User: My target is the UBC core domain of the protein crossbronx from Drosophila willistoni, and I have a 79-residue minibinder for it.

Target: QQEYKILAEYKMIESEKIGGVYVIPSYANSLQWFGVFFGRKDFYSEGVFRFTLLLPDRFPDDKTLPSIIFQQKIFHPLICPYTHSLDISHAFPEWRCGDDHLWQLLKYMQAVFSDPLESIRHVEMDKLKNSEAADLLINNREEFANRTRENIRESLA

Starting binder: MVEFEKVYTDNPYIRKYRDELGRQLYVIYDIEDGILFAMYVSPEDELPVILKPMKVDIEDAERLLEEQGKKYLKEILNQ

The two are predicted to dock like this:
């Protein structure tokens, strides 16, 4: 039954003891989880970013990807500036039941924030959700940092 | 009368509370950043409320987890 599989995914996250990311499933809707992500490195250091994790209707028996949607704009090449969603499709082309787990997804989220340049190294510019962010990240590190510093300030308000 | 009950976790730096209405409070100490905070979620709110983080030395962490947890629970129960 789906509820037990979702509970198992939550327990795996606890067992992995991922520091800096914490989630709570919604009481009313176990397919909707609330989360907080603490930025720890470089451009996003000290940020406290809130997000919603949405699981597809038949999760985990569904090839449709889960969604990570932040509560605010975050200047990042893989984050859509309009929907605030993180593009996970370059690491998870589809969801593979039994092989892919939510703890891996959360670790991937941490990785793209820790090293945004590496996160886009093999992604074509026109496949990025925010090409302006990618351009500044590559060509004007100081201005990229100015933009993310505003994201951090907003996250702390 | 609605009371919060402690929910089991084997992590000594987390305290979890839940009541019969589905309200949930997690009080958390992040050992790497030295930050104590809480997440509060009710069944009617779609976004978590993050209670203000505070810097805490690790030797005070478990004591403050209990003290802040009681404080947050009182605030939630009193609105």

Where does the binder sit?

Expert: Mostly on the target's beta sheet, where Tyr22, Ile24, Phe34, Val36 and Phe38 form a hydrophobic patch, with Arg40, Arg50 and a helix carrying Tyr10 and Glu14 nearby. Every structure and outcome here is a computed prediction, not a laboratory measurement. Each variant is compared with the template, meaning the best design so far.

User: Is the Leu21Tyr, Asp33Trp, Ile35Met variant worth synthesizing for tighter binding?

Expert: Probably not; predicted binding looks unchanged, so the starting design remains the template. In a binder loop, Trp33 trades aspartate's salt bridge with target Arg40 for packing against target Phe38, Gly39, Arg40 and Glu46. Binder Asp30 also loses its bridge to that arginine, so gains and losses may cancel. Binder Tyr21 only grazes target Tyr27, and position 35 makes no lasting contact either way.

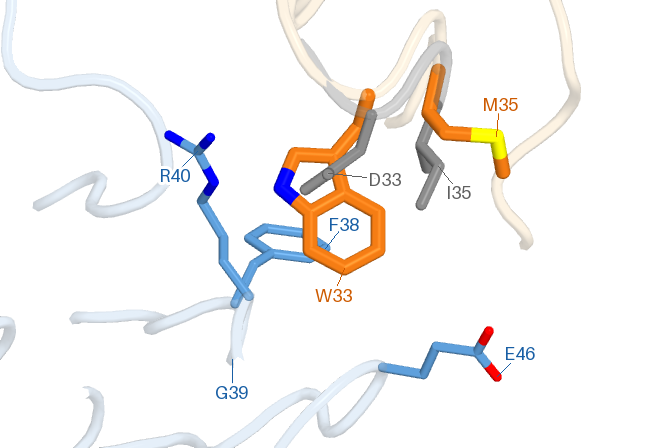
Asp33Trp and Ile35Met with target Phe38, Gly39, Arg40 and Glu46; old side chains are gray, new ones orange and target residues blue. Throughout, dashed lines are the polar contacts of just the one model drawn; some don't hold up in repeat predictions, and the text doesn't count them.

User: Can Asn11Asp, Pro12Ala, Arg23Asn and Ile35Arg be regarded as beneficial?

Expert: Yes, they are predicted to help, and this becomes the template. None of the four old residues had a stable target contact. Now binder Asp11 lies against target Lys17 and Gly19, and Ala12 against target Tyr22. Binder Arg35, on strand 4, rests on target Phe38 and pairs with Glu46, a setting that suits a long side chain with a positive tip. Binder Asn23 stays uninvolved. No single swap can take the credit.

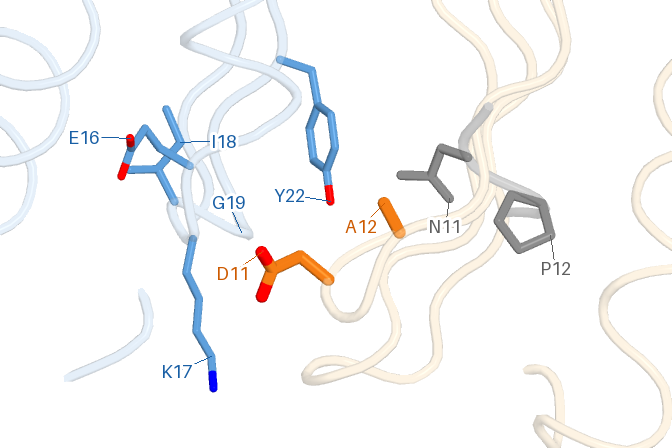
Asn11Asp and Pro12Ala near target Lys17, Gly19 and Tyr22, with the old binder laid onto the new pose.

User: Glu20Asp with Leu47Phe: keep or toss?

Expert: Either. Modelled binding is about the same, so the template stays. Both loop positions retain their partners: binder residue 20 brushes target Tyr27, and residue 47 leans on target Gln71. Binder Pro48 and Ile50 gain packing, while Ala12 and Ile14 lose theirs on target Tyr22.

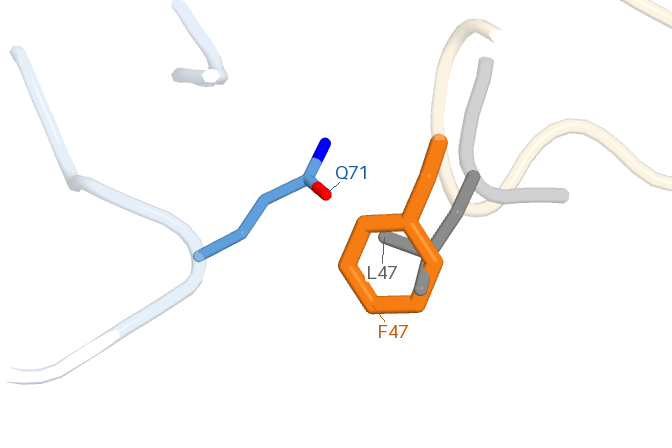
Leu47Phe beside target Gln71.

User: What do Tyr26His and Asp45Gly do to binding?

Expert: Nothing notable; predicted binding holds steady, as does the template. On binder strand 3, His26 still covers target Ile24 but lacks tyrosine's hydrogen bond to target Tyr10. Binder loop residue 45 loses its hydrogen bond to target Ser26 and most of its contact with Phe34. Neither bond seems essential here.

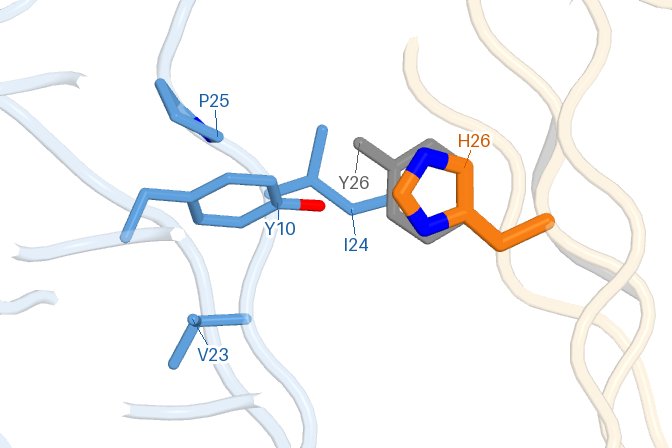
Tyr26His with target Tyr10, Ile24 and Pro25.

User: Say we engineer in Tyr26Val, Asp33Val and Phe37Arg. Gain, loss or no real change?

Expert: A large predicted loss, so the template stands. The variant has no reliable placement, leaving only the old contacts as clues. Binder Tyr26 meets target Tyr10 and Ile24, Asp33 pairs with target Arg40, and Phe37, on strand 4, covers target Tyr22, Val36 and Phe38. Burying arginine's charge in that hydrophobic patch is a plausible cause, though it is not isolated.

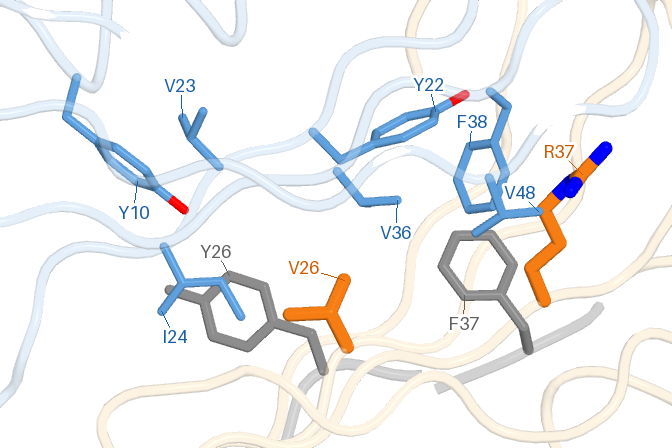
Phe37Arg and Tyr26Val with target Tyr10, Tyr22, Ile24, Val36 and Phe38.

User: Is Val7Asn plus Ile50Tyr worth making?

Expert: Probably not; computed binding barely moves, and neither swap is carried forward. On binder strand 5, Tyr50 keeps the packing against target Arg50 and adds a hydrogen bond to target Gln71. Binder residue 7 loses its faint touch on target Glu14, and binder Glu5 its salt bridge with target Lys11, perhaps offsetting that bond.

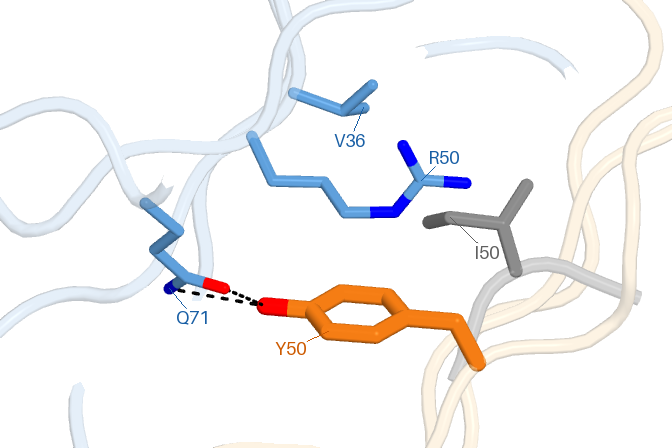
Ile50Tyr with target Val36, Arg50 and Gln71.

User: Are Val41Tyr and Ile50Glu beneficial for engaging the target?

Expert: No, they are predicted to be detrimental, and the template stays. Binder Val41, on strand 4, sits on target Ile24 and Phe34; tyrosine keeps the latter but leaves Ile24 and hydrogen-bonds to target Ser26. Binder Glu50 adds a salt bridge to its packing with target Arg50. Meanwhile binder Gln24 and Met39 lose packing on target Ile24 and Tyr22, respectively. The new polar contacts may not repay the lost hydrophobic ones.

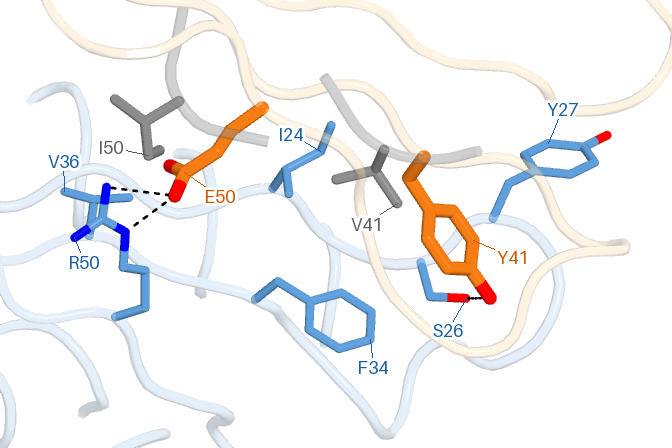
Val41Tyr and Ile50Glu with target Ile24, Ser26, Phe34 and Arg50.

User: Thr9Ser, Tyr26His, Glu44Asn and Ile76Leu: keep or toss?

Expert: Toss; predicted binding worsens. Binder Ser9 picks up target Lys17 as binder Asp11 lets go of it, and His26 again lacks the bond to target Tyr10. Binder positions 44 and 76 stay off the interface. Since His26 also appears in a neutral variant, these contacts give no clear explanation.

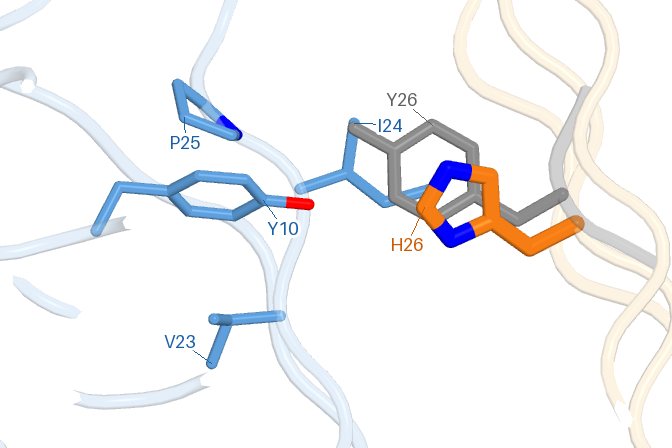
Tyr26His alongside target Tyr10, Val23, Ile24 and Pro25.

User: What do Gly22Phe and Glu32Tyr do?

Expert: They weaken modelled binding, so both are dropped. On binder strand 3, Phe22 turns a glancing contact with target Tyr27 into packing. Binder loop residue 32 still lies against target Arg40, but neutral tyrosine cannot form glutamate's salt bridge. That may be the cost, along with binder Met39 slipping off target Val36.

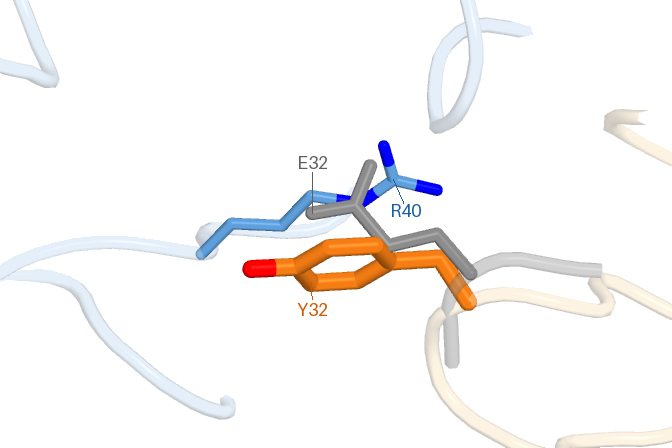
Glu32Tyr beside target Arg40.

User: Suppose we introduce Gln24Trp, Asp30Tyr, Asp33Met and Met39Trp. Gain, loss or no real change?

Expert: A large predicted loss, with no trustworthy bound structure. In the template, which stays, binder Gln24 touches target Ile24 and bonds to the backbone of target Pro25, while Met39 fits among target Tyr22, Ile24, Gly35 and Val36. Tryptophans may be too bulky there. The other swaps remove two salt bridges to target Arg40, plus binder Asp30's hydrogen bonds to target Gly20 and Tyr22.

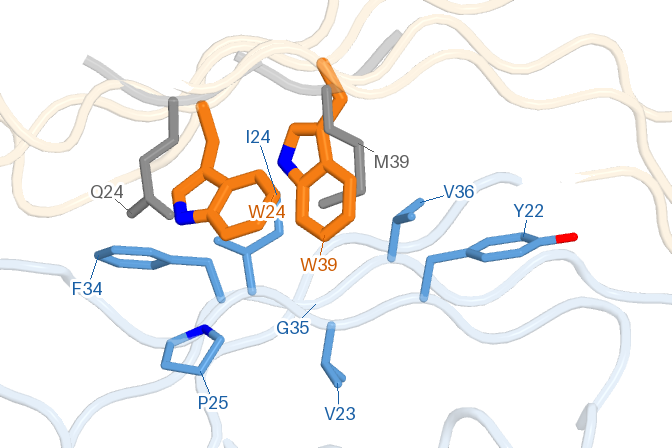
Met39Trp and Gln24Trp with target Tyr22, Ile24, Pro25 and Val36.

User: Is a variant with Glu5Gln, Asp11Trp, Lys16Arg and Glu32Asp worth synthesizing?

Expert: No, it is expected to bind far worse, so the template holds. On binder strand 2, Lys16 hydrogen-bonds to target Tyr10 and pairs with Glu14; arginine hardly reaches either, despite having the same charge. Binder Gln5 loses the salt bridge to target Lys11. Binder Trp11 spreads onto target Glu14 and Tyr22, and Asp32 retains the bridge to target Arg40. A loosened hold on the target helix may explain the result.

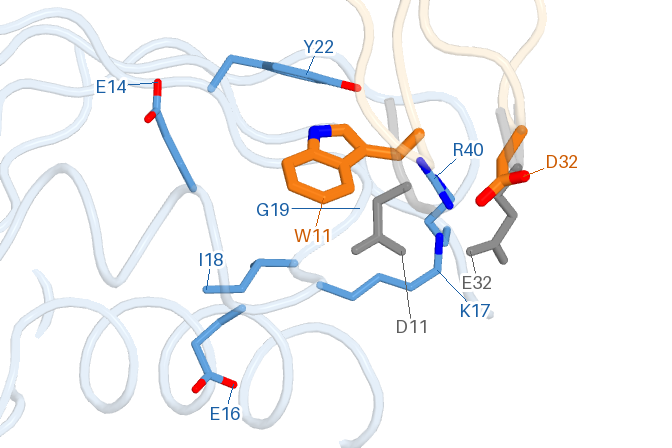
Asp11Trp and Glu32Asp with target Glu14, Lys17, Tyr22 and Arg40.

User: Can Asp11Leu, Gln24Val, Tyr26Met and Phe37Met be considered beneficial?

Expert: No, the prediction is that they hurt, so none is kept. Binder Leu11 preserves the packing with target Lys17 and Gly19. Binder Val24 and Met26 still meet target Ile24 but forfeit the hydrogen bonds to target Pro25 and Tyr10, and Met37 loses phenylalanine's contact with target Tyr22. Hydrophobicity alone seems a poor substitute for shape and polar partners.

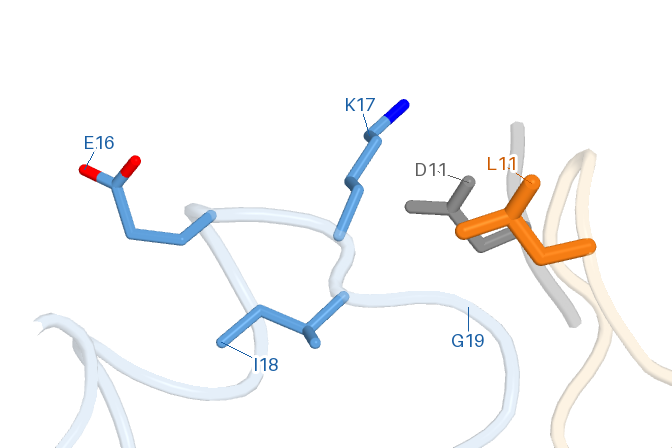
Asp11Leu with target Glu16, Lys17, Ile18 and Gly19.

User: Tyr26His with Leu47Phe: keep or toss?

Expert: Keep; predicted binding improves, making this the template. Where binder Leu47 meets only target Gln71, the broader ring also reaches target Phe34 and Arg50. Binder His26 holds target Ile24 without the Tyr10 bond, and binder Arg18 gains contact with target Tyr27. The wider packing may help, but each swap also appears in a neutral variant, so the benefit seems to depend on context.

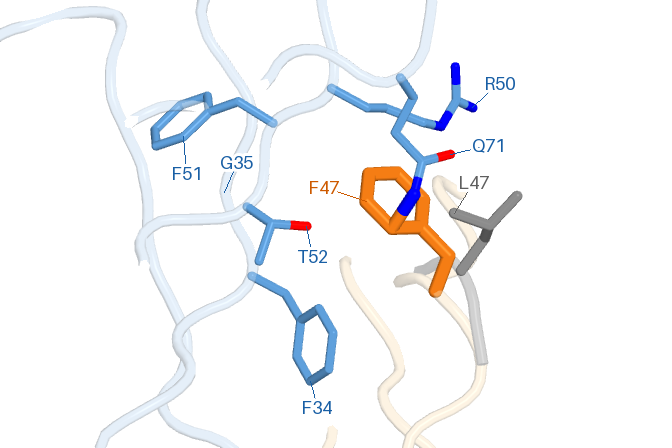
Leu47Phe with target Phe34, Arg50, Thr52 and Gln71.

User: What do Ala12Asn, His26Arg and Asp45Gly do to binding?

Expert: They weaken it greatly in the prediction, and the template is unchanged. Binder Asn12 adds a hydrogen bond to its contact with target Tyr22, Arg26 stays on target Ile24, and Gly45 gives up the bond to target Ser26 and most packing with Phe34. Glycine is tolerated in an earlier variant, so a charge beside hydrophobic Ile24 is one suspect, but the contacts do not explain so large a drop.

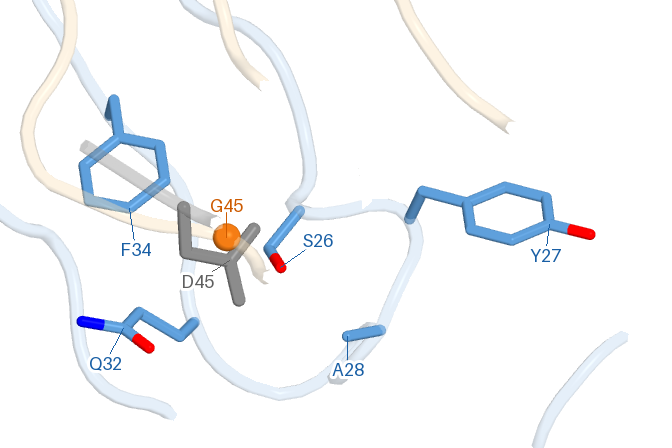
Asp45Gly with target Ser26, Ala28, Gln32 and Phe34.

User: Say we build in Thr9Lys and Asp30Phe. Gain, loss or no real change?

Expert: A large computed loss, with no dependable pose, so neither is adopted. In the template, binder Thr9 touches target Glu14. Binder Asp30, on strand 3, hydrogen-bonds to target Tyr22 and the Gly20 backbone and pairs with target Arg40. Phenylalanine can supply none of these polar links, which is the likelier problem.

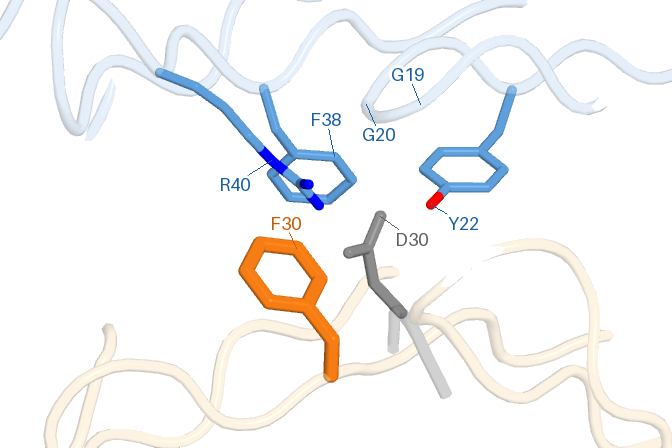
Asp30Phe with target Gly20, Tyr22, Phe38 and Arg40.

User: Is Asp45Leu with Asp60Asn and Ile76Phe worth making for tighter binding?

Expert: Yes, likely worth it; predicted binding improves, and this becomes the template. Binder Leu45 loses the bond to target Ser26 and only skims Gln32 and Phe34, while binder helix positions 60 and 76 remain off the interface. Nearby, binder Pro43 reaches target Ala28, Glu46 forms a backbone hydrogen bond with target Thr52, and Phe47 packs against that threonine. The gain may be indirect, through a resettled loop.

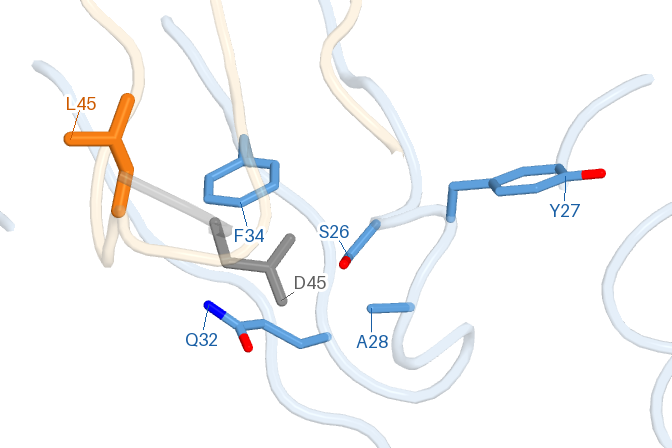
Asp45Leu with target Ser26, Ala28, Gln32 and Phe34.

User: Can Asp30Leu and Glu46Thr be regarded as beneficial?

Expert: No, they are predicted to be highly detrimental, with no convincing docked arrangement, so the template stays. Leucine cannot reproduce binder Asp30's hydrogen bond to target Tyr22 or its salt bridge with target Arg40. Binder Glu46 bonds to target Thr52 through backbone, which threonine could in principle preserve, so suspicion falls mainly on position 30.

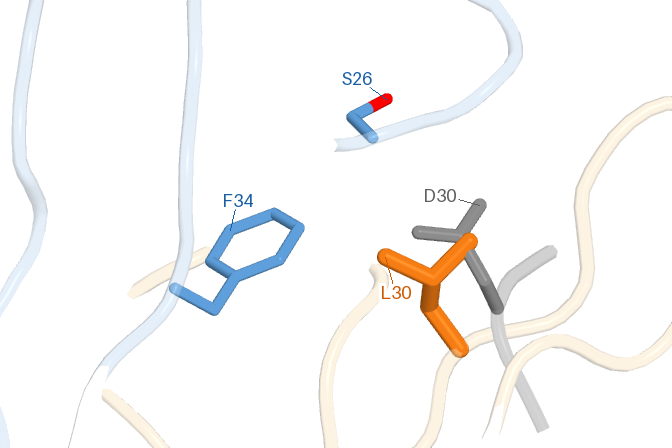
Asp30Leu, with target Ser26 and Phe34 drawn and the old binder laid onto the new pose.

User: Which design comes out best overall?

Expert: The current template, predicted to bind far better than the start, with a confidently modelled interface. It carries Asn11Asp, Pro12Ala, Arg23Asn, Tyr26His, Ile35Arg, Asp45Leu, Leu47Phe, Asp60Asn and Ile76Phe.

Final binder: MVEFEKVYTDDAYIRKYRDELGNQLHVIYDIEDGRLFAMYVSPELEFPVILKPMKVDIENAERLLEEQGKKYLKEFLNQ

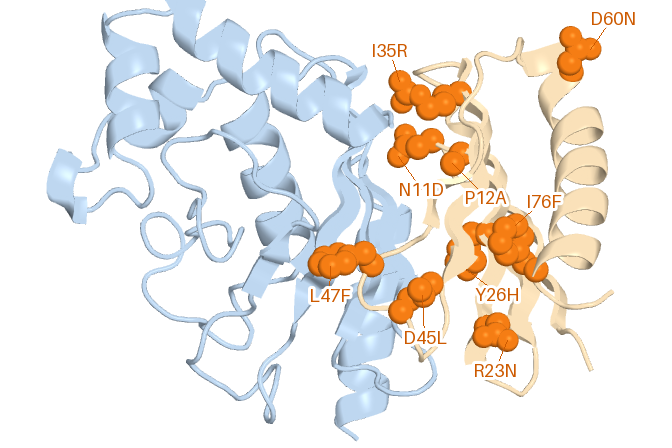
The final complex, with the target pale blue, the binder pale orange and side chains that differ from the start as orange spheres.

User: So what does this target want from a binder?

Expert: The predictions favor well-fitted hydrophobic side chains at the center: binder Ile28, Phe37, Met39 and Val41 over target Tyr22, Ile24, Phe34, Val36 and Phe38. Binder Phe47, Pro48 and Ile50 extend that packing around target Arg50.

At the rim, they favor matched polar partners. Binder Asp30, Glu32 and Asp33 surround target Arg40, binder Lys16 meets target Tyr10 and Glu14, binder Asp11 pairs with target Lys17, and binder Gln24 bonds to the target's backbone.

They argue most consistently against replacing binder Asp30 with a hydrophobic or aromatic residue, since every such variant loses its pose. They also discourage arginine at binder positions 16, 26 and 37, and bulky rings at 24, 39 and 41. Because the swaps all come in groups, these preferences remain inferences.